# Interface mutations in a minibinder designed against the putative glycosyltransferase EpsD

Target sequence, from EpsD of Thermodesulfobacteriota: MIYSGSFGVKDGVPQLLDAFDRLAVRHGSLRLIMTGTGSDQKMKEALDRINASPAKNRIEYLGYLDDEKYYAVLSDADIPCMTRMESDYANAGFPFKLGEFLATGKPVIASNVSDIGVYLEDRQDVMLVKPGDAGEIEAAVEYLLSNQNIALKIGKSGRDKALQLFDYRLQGRALLDFLHAV

Starting minibinder, 93 residues: GLKSFMIDIAELLIGIDSPDAKETLKKIIKKNKKTIEESPELKKVVKQLKKINKYLDMLEKNPELAPIYYIKILEAAKDLVQILLKEYKEENQ

Predicted structure:
């Protein structure tokens, strides 16, 4: 499992860690990698919660990673997790970070925030969870671990959706269309 | 001028998966050097083009990660297109 993001109250980190603690009792090889940064206070709170985990030896906090290291670590993970409880920005469209996670071809767990459910089908392209619900995170991970063939299909479908939604050629066409209209 | 620069960038983005995309990107910057130097906003476009070049390099080094790098290229492309559209509208008011 990998988490990448900030460590604010709205980022769902406590709920992710609660889910991981429960899963770790049943899955001895399960590991959680955490990357990113936050304010000094939020980082301390997150590290204190990690150190209180019964499974702390299977949680790795890597801090901030440069792009090359980050994408290598992200691509090596088996289950990318986006646990943000609400978006701080306009909720029109699809988050680029979720696109990055889907592009790995791995099964992604995402909080059902913004317009994600408009573009992605739950349990087919992504595992959608109720924002702030540790039980749904736990159930989603358990499902993926117990159904590896289905997990592979979800990962492939999510990658295909991300590449369809993030077509860079459309930006070039939009620019040409603008120039032809003026 | 600006319109020529915008056409060159549009063609780059449509063909970004071409094996010569990095060479094309370098040629665009060189061809439009004078236009870029005259505009602080077009220097921001060059900054985004340099990000695209970086991700094309990383894609060559790690082909298995190509889908991730194409999404990063799209993010930079969206930003630079918005700058170009704004500059064209201001110049042609």
């Amino acid at each position: 499992m990998i988490y990448s993001g900030s460590f604010g109250v709205k980022d769902g980190v406590p709920q992710l860690l609660d889910a991981f603690d429960r899963l770790a009792v049943r899955h001895g090889s399960l590991r959680l990698i955490m990357t990113g940064t936050g304010s000094d206070q939020k980082m301390k709170e997150a590290l204190d919660r990690i150190n209180a985990s019964p499974a702390k030896n299977r949680i790795e906090y890597l801090g901030y990673l440069d792009d090359e290291k980050y994408y290598a670590v992200l691509s090596d993970a088996d289950i990318p997790c986006m646990t943000r409880m609400e978006s701080d920005y306009a909720n029109a469209g699809f988050p680029f970070k979720l696109g990055e996670f889907l592009a790995t071809g791995k099964p992604v767990i995402a909080s059902n925030v913004s317009d994600i459910g408009v573009y992605l089908e739950d349990r087919q392209d992504v595992m959608l969870v109720k924002p702030g619900d540790a039980g749904e995170i736990e159930a989603a991970v358990e499902y993926l671990l117990s159904n590896q063939n289905i997990a592979l299909k979800i990962g492939k479908s999510g990658r295909d959706k991300a590449l369809q939604l993030f077509d860079y050629r459309l930006q070039g066409r939009a620019l040409l269309d603008f120039l032809h209209a003026v | 001028g600006l319109k020529s620069f915008m056409i060159d960038i549009a063609e780059l983005l449509i063909g970004i998966d071409s094996p010569d995309a990095k060479e094309t990107l370098k040629k665009i910057i060189k061809k439009n050097k004078k236009t870029i130097e005259e505009s602080p906003e077009l220097k921001k476009v060059v900054k985004q083009l340099k990000k695209i070049n970086k991700y094309l390099d990383m894609l060559e080094k790690n082909p298995e990660l190509a889908p991730i790098y194409y999404i990063k290229i799209l993010e930079a492309a969206k930003d630079l297109v918005q700058i170009l559209l704004k500059e064209y509208k201001e110049e042609n008011q």

The site on the target is largely helical. Binder helix 1 and the loop after it lie along target residues Tyr168 to Leu179, while helix 3 meets the acidic target pair Asp67 and Glu68. Binder helix 4 spans the site, from target Tyr71 and Arg159 across Phe96 and Phe166 to Leu175 and Phe178.

All structures and outcomes here are computed, and none is confirmed by experiment. Each candidate is made from the current lead, the best design up to that point, and is compared with it.

## Helix 1 and the adjoining loop

Candidate 1 carries Asp17Met, which replaces a binder loop residue that forms a salt bridge with target Arg169. Predicted target engagement is reduced relative to the starting design, which remains the current lead. The variant cannot be placed reliably on the target. Methionine has no charge to pair with arginine, so loss of the salt bridge is the likely cause.

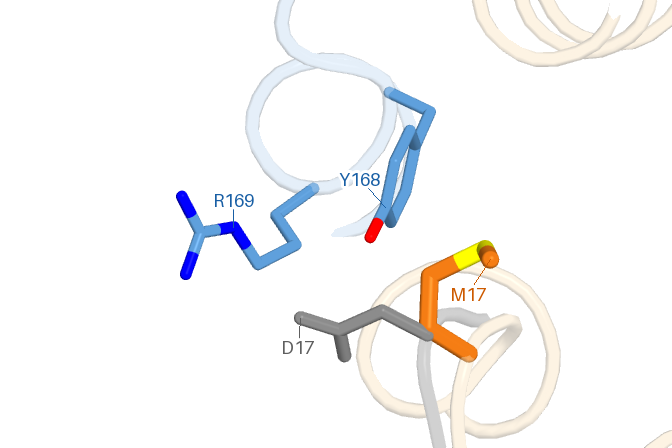
Asp17Met, with the old side chain in gray, the new one in orange, and target Tyr168 and Arg169 in blue. Dashes in these pictures mark polar contacts in a single prediction; the text counts only contacts that most of the models share.

Candidate 2 carries Met6Phe in helix 1, where the methionine rests against target Leu175, Phe178 and Leu179. The mutation is a predicted gain for binding, and the variant becomes the current lead. Phe6 contacts target Leu179, binder Ile7 now meets target Leu176 and Leu179, and binder Asp17 meets target Tyr168, although some contacts elsewhere lapse. The rigid ring may seat the helix more favorably on this leucine-rich surface.

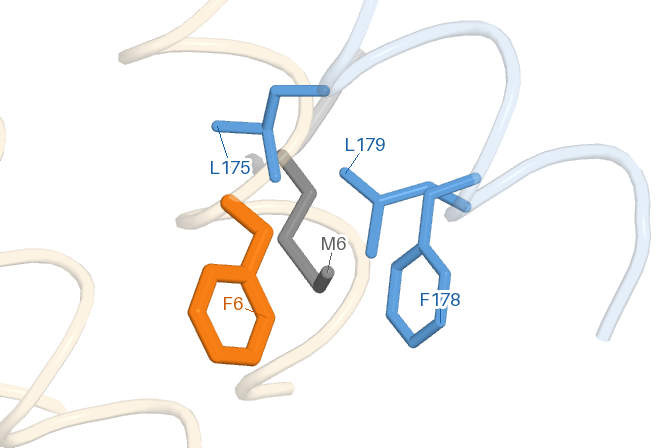
Met6Phe with target Leu175, Phe178 and Leu179.

Candidate 3 combines Gly1Ser, Phe6Met, Glu11Lys and Pro67Ala. In the binder, Gly1 has no persistent partner, Phe6 contacts target Leu179, Glu11 contacts target Leu176, and Pro67 grazes target Ala103, Arg159 and Leu163. Together the mutations weaken predicted binding and are dropped. No dependable bound arrangement emerges. Undoing Met6Phe probably contributes, but its share cannot be separated from the rest.

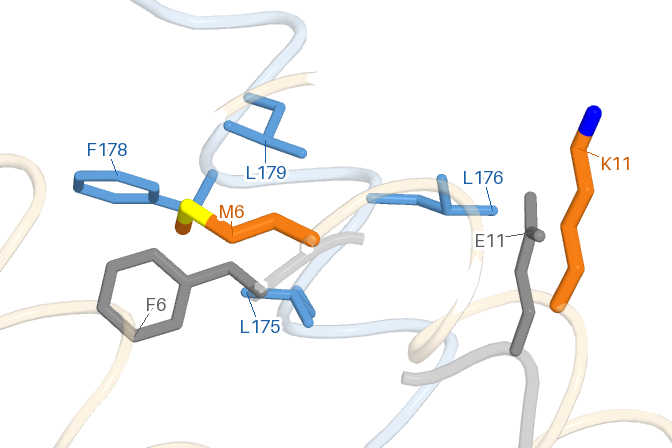
Phe6Met and Glu11Lys with target Leu175, Leu176, Phe178 and Leu179.

## Helices 3 and 4

Candidate 4 carries Pro67Asp alone, at the helix 4 proline that lightly touches target Ala103, Arg159 and Leu163. Predicted engagement wanes, and the current lead stands. The binder's position is too uncertain to assign contacts. An aspartate near target Arg159 might seem favorable, but in this sequence it may not repay the loss of proline's backbone rigidity.

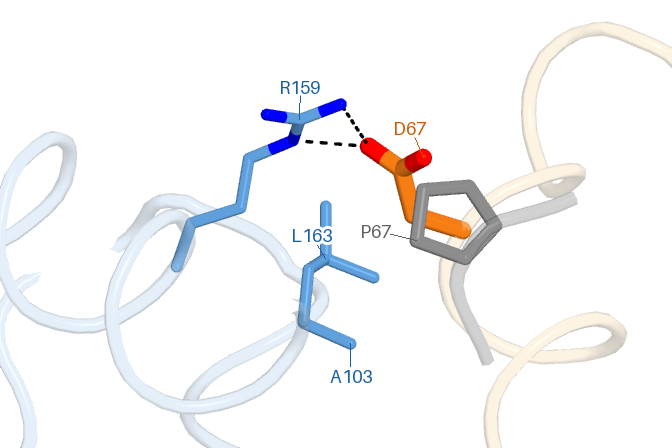
Pro67Asp with target Ala103, Arg159 and Leu163.

Candidate 5 pairs Pro67Asp with Leu85Tyr, farther along helix 4, where the leucine lies against target Phe178. The predicted effect is lower engagement than in the current lead, and neither mutation is kept. The complex is again poorly defined, so no contacts are available to explain the result.

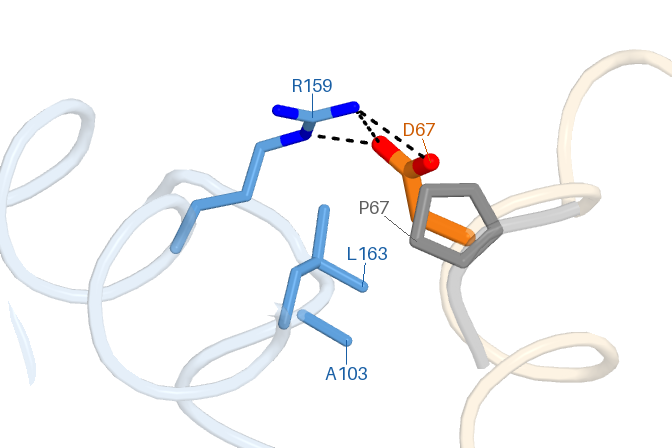
Pro67Asp shown beside target Ala103, Arg159 and Leu163.

Candidate 6 carries Val45Ile and Tyr55Phe in helix 3. Binder Val45 makes no lasting target contact, whereas Tyr55 lies against target Asp67 and hydrogen-bonds to it. The pair is a gain for predicted binding and is carried forward. Ile45 stays off the interface, and Phe55 gives up the hydrogen bond while contacting target Asp67 and Tyr71. Among other shifts, binder Lys61 gains a salt bridge to target Glu68, and binder Lys3 reaches target Leu179. Removing the hydroxyl may let helix 3 settle differently, though Ile45 could also act through the binder's fold.

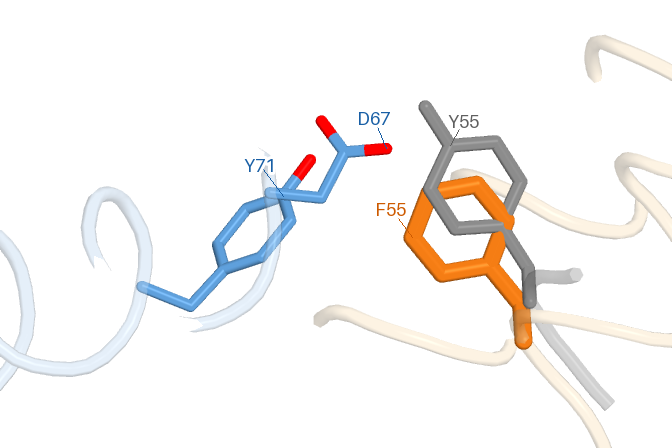
Tyr55Phe with target Asp67 and Tyr71.

Candidate 7 combines Pro67Asp with Tyr88Phe. Binder Pro67 now only brushes target Ala103 and Leu163, and Tyr88, in helix 4, has no stable target partner. The mutations greatly weaken predicted binding and are discarded. The variant has no well-defined position on the target, which leaves the size of the loss unexplained.

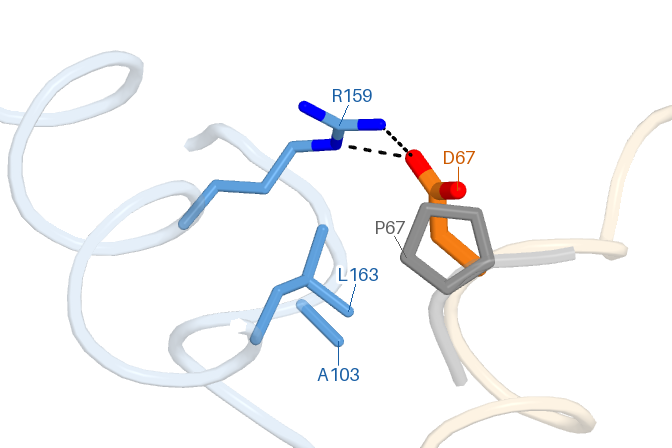
The Pro67Asp site with target Ala103, Arg159 and Leu163.

Candidate 8 combines Pro67Asp with Lys78Leu, replacing a helix 4 lysine that hydrogen-bonds to target Gln171. Modelled engagement intensifies, and both mutations enter the current lead. Binder Asp67 forms a salt bridge with target Arg159 and contacts target Leu163. Binder Leu78 lies against target Leu175, which binder Ala10 also regains. Because the earlier Pro67Asp candidates all fare worse, the aspartate seems to depend on its context. Nonpolar contact from Leu78 may hold helix 4 where the salt bridge can form, but Lys78Leu is not tested alone.

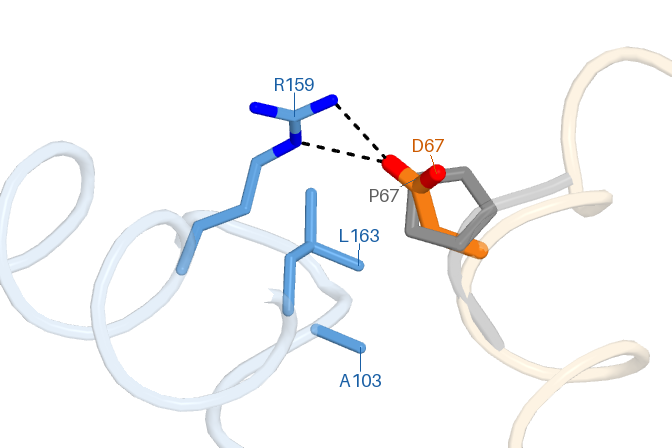
Close-up of Pro67Asp and target Ala103, Arg159 and Leu163.

## Around the target helix from Tyr168 to Leu179

Candidate 9 carries Glu11Pro, Ile14Lys, Lys54Tyr and Leu74Pro. Binder Glu11 contacts target Leu176, Ile14 covers target Gly172, Arg173 and Leu176, and Lys54 forms a salt bridge with target Asp67. Binder Leu74 sits among target Phe96, Phe166, Tyr168 and Gln171. The set is a large predicted loss for binding and is rejected. No reliable complex is obtained. The prolines probably distort helices 1 and 4, while the other mutations put charge at a packing position and remove an ion pair. Any of these could contribute.

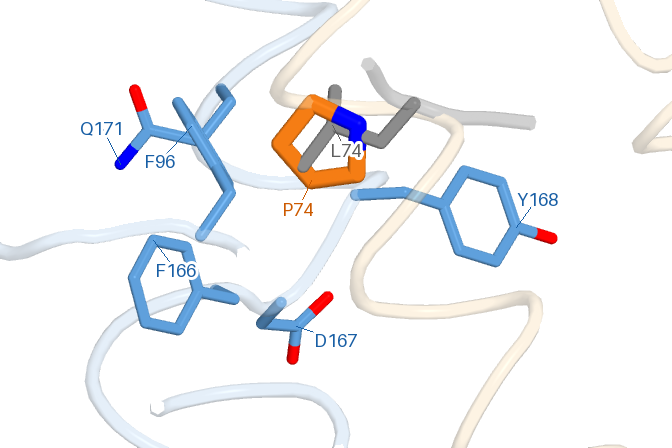
Leu74Pro with target Phe96, Phe166, Asp167, Tyr168 and Gln171.

Candidate 10 carries Lys3Arg and Ala10Leu in helix 1, where Lys3 contacts target Leu179 and Ala10 contacts target Leu175 and Leu176. The pair sharply weakens computed binding and is not kept. Arg3 only skims target Leu179 and His180. Leu10 keeps the alanine's partners, but binder Phe6 loses target Leu175 and binder Leu13 shifts from target Gly172 to Tyr168. The larger side chain may wedge the helices apart, although Arg3 may share responsibility.

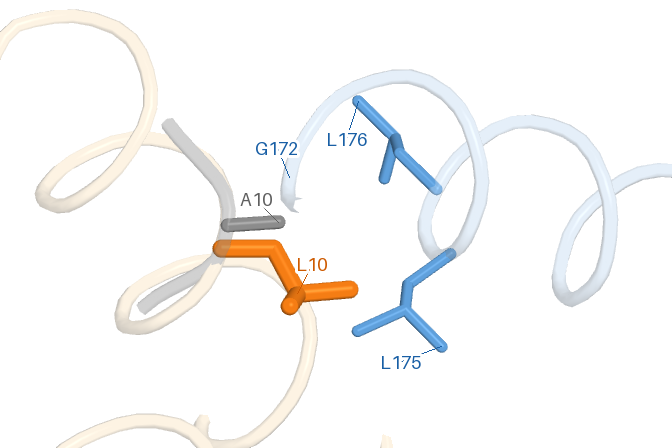
Ala10Leu with target Gly172, Leu175 and Leu176.

Candidate 11 carries Leu85Tyr alone, at the binder leucine that rests on target Phe178. Predicted engagement intensifies, and the variant becomes the current lead. Tyr85 has the same partner, so the contacts alone do not explain the gain, but an aromatic ring may fit the phenylalanine better. The loss in candidate 5, which also carries Tyr85, may therefore reflect Pro67Asp in that earlier background.

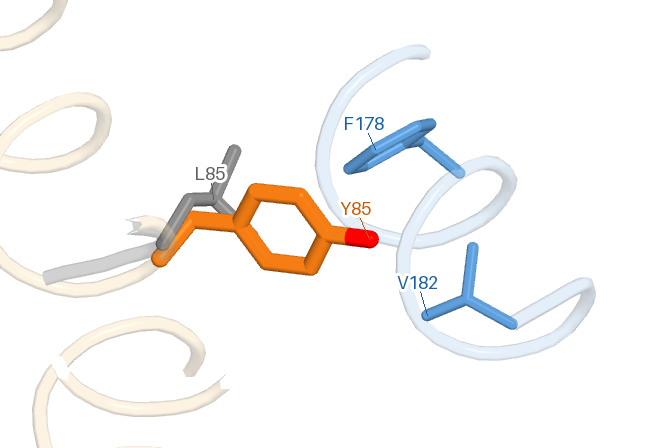
Leu85Tyr with target Phe178 and Val182.

## The acidic patch and the leucine-rich face

Candidate 12 combines Ile16Leu in the loop with Leu42Pro, Asp57Lys and Met58Leu in helix 3. Binder Ile16 contacts target Tyr168, Met58 contacts target Asp67 and Glu68, and neither Leu42 nor Asp57 consistently touches the target. Predicted engagement is improved relative to the current lead, and all four mutations are retained. Leu16 keeps target Tyr168, Leu58 keeps only target Glu68, and Pro42 and Lys57 remain without partners. Target Tyr168 also gains contact with binder Leu13 while losing its hydrogen bond to binder Asp17. A positive charge at position 57 may suit the target's acidic patch from a distance, but no single mutation can be credited.

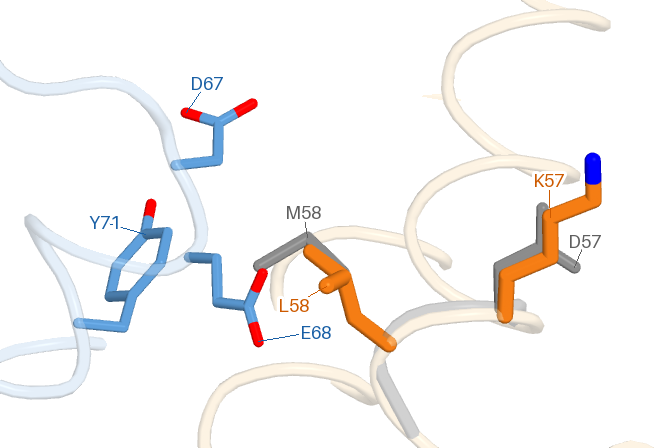
Met58Leu and Asp57Lys with target Asp67, Glu68 and Tyr71.

Candidate 13 carries Ala10Leu and Lys54Arg. Binder Ala10 sits against target Leu175 and Leu176, and Lys54 both rests on target Asp67 and pairs with its charge. The combination is a predicted loss for binding and is set aside. Arg54 preserves the salt bridge but not the packing. Leu10 again touches both target leucines, and binder Phe6 again loses target Leu175, which is consistent with crowding at position 10.

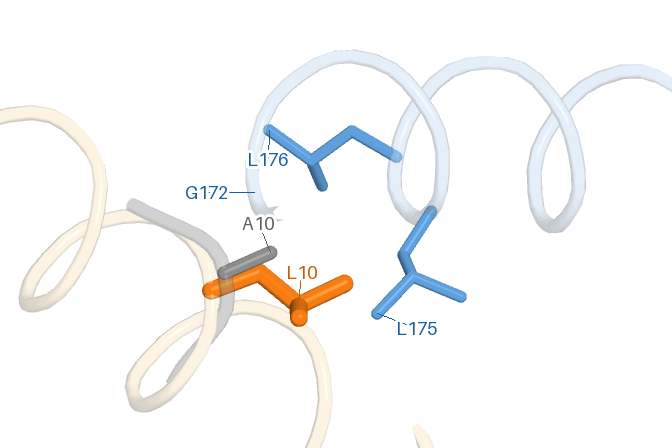
Ala10Leu shown beside target Gly172, Leu175 and Leu176.

Candidate 14 carries Ala10Glu, at the same leucine-facing alanine, and Lys61Glu, at the lysine that forms a salt bridge with target Glu68. The mutations severely weaken predicted binding, and the current lead stands. Binder Glu61 now places negative charge beside target Glu68. Binder Glu10 contacts target Gly172, Leu175 and Leu176, while its helix 1 neighbors Phe6, Ile7 and Ile14 lose target Leu175, Leu179 and Gly172, respectively. Charge repulsion and a bulky carboxylate on a nonpolar surface probably both contribute.

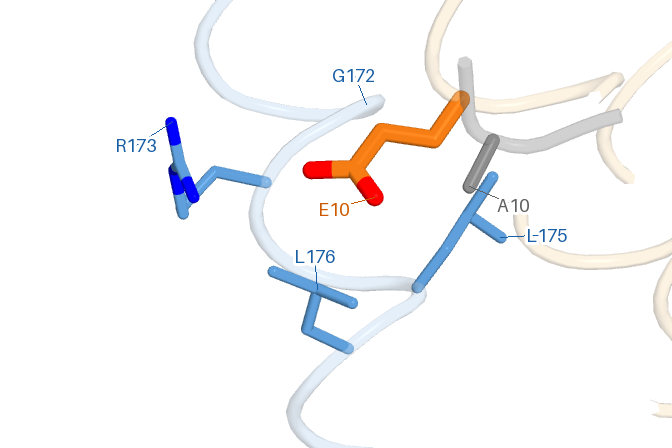
Ala10Glu with target Gly172, Arg173, Leu175 and Leu176.

Candidate 15 carries Tyr70Asn and Val81Tyr in helix 4, where Tyr70 contacts target Tyr168 and Val81 contacts target Leu175. Computed engagement wanes, and neither mutation is adopted. Asn70 still reaches target Tyr168, and Tyr81 touches target Leu175 and Phe178. However, binder Phe6 and Ala10 lose target Leu175, and binder Ile7 loses target Leu179. The bulky Tyr81 may displace helix 1, and asparagine may be a poorer partner for an aromatic ring.

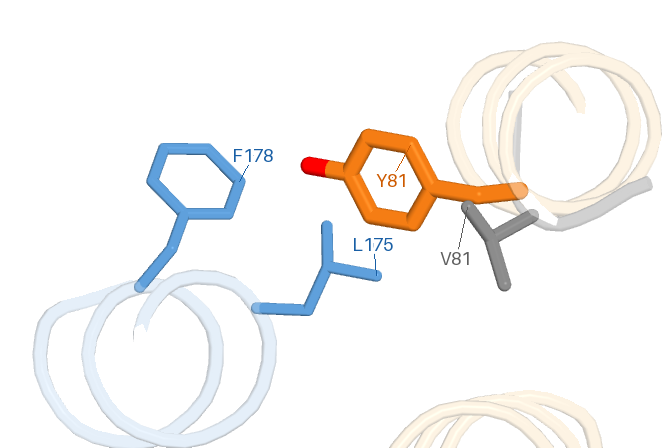
Val81Tyr with target Leu175 and Phe178.

## The assembled interface

The best design overall is candidate 12, which has a confidently modelled interface and is predicted to bind far better than the starting design. It carries Met6Phe, Ile16Leu, Leu42Pro, Val45Ile, Tyr55Phe, Asp57Lys, Met58Leu, Pro67Asp, Lys78Leu and Leu85Tyr.

Final sequence: GLKSFFIDIAELLIGLDSPDAKETLKKIIKKNKKTIEESPEPKKIVKQLKKINKFLKLLEKNPELADIYYIKILEAALDLVQILYKEYKEENQ

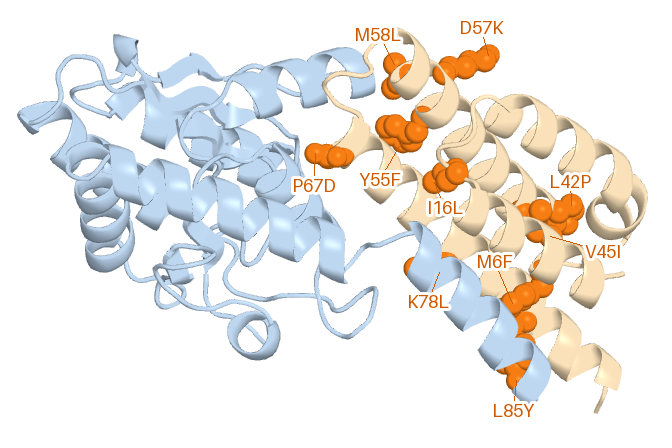
The whole final complex, with the target in pale blue, the binder in pale orange, and side chains that differ from the start as orange spheres.

The predictions favor a binder that covers the target surface from Gly172 to Leu179 with closely fitted, largely nonpolar side chains. Helix 1 supplies Phe6, Ile7, Leu13 and Ile14 around a small Ala10, and helix 4 supplies Leu78, a compact Val81 and Tyr85. The aromatic residues at binder positions 6 and 85 are each supported by a single-mutation gain. Binder Ile71 and Leu74 provide aliphatic cover for target Phe96 and Phe166, binder Leu16 and Tyr70 meet target Tyr168, and binder Phe55 meets target Tyr71.

Around this core, the predictions favor complementary charge. Binder Asp17 pairs with target Arg169, and binder Lys54, Lys61 and Lys72 pair with target Asp67, Glu68 and Glu100, respectively. An aspartate at binder position 67 pairs with target Arg159, but is favored only in designs that also carry Leu78.

The predictions disfavor trading binder Asp17 for a nonpolar residue. On the less direct evidence of combined mutations, they also argue against bulk or charge at binder position 10, a large ring at 81, a small polar residue at 70, an acid at 61, a lysine at 14, and proline at the helical contact positions 11 and 74.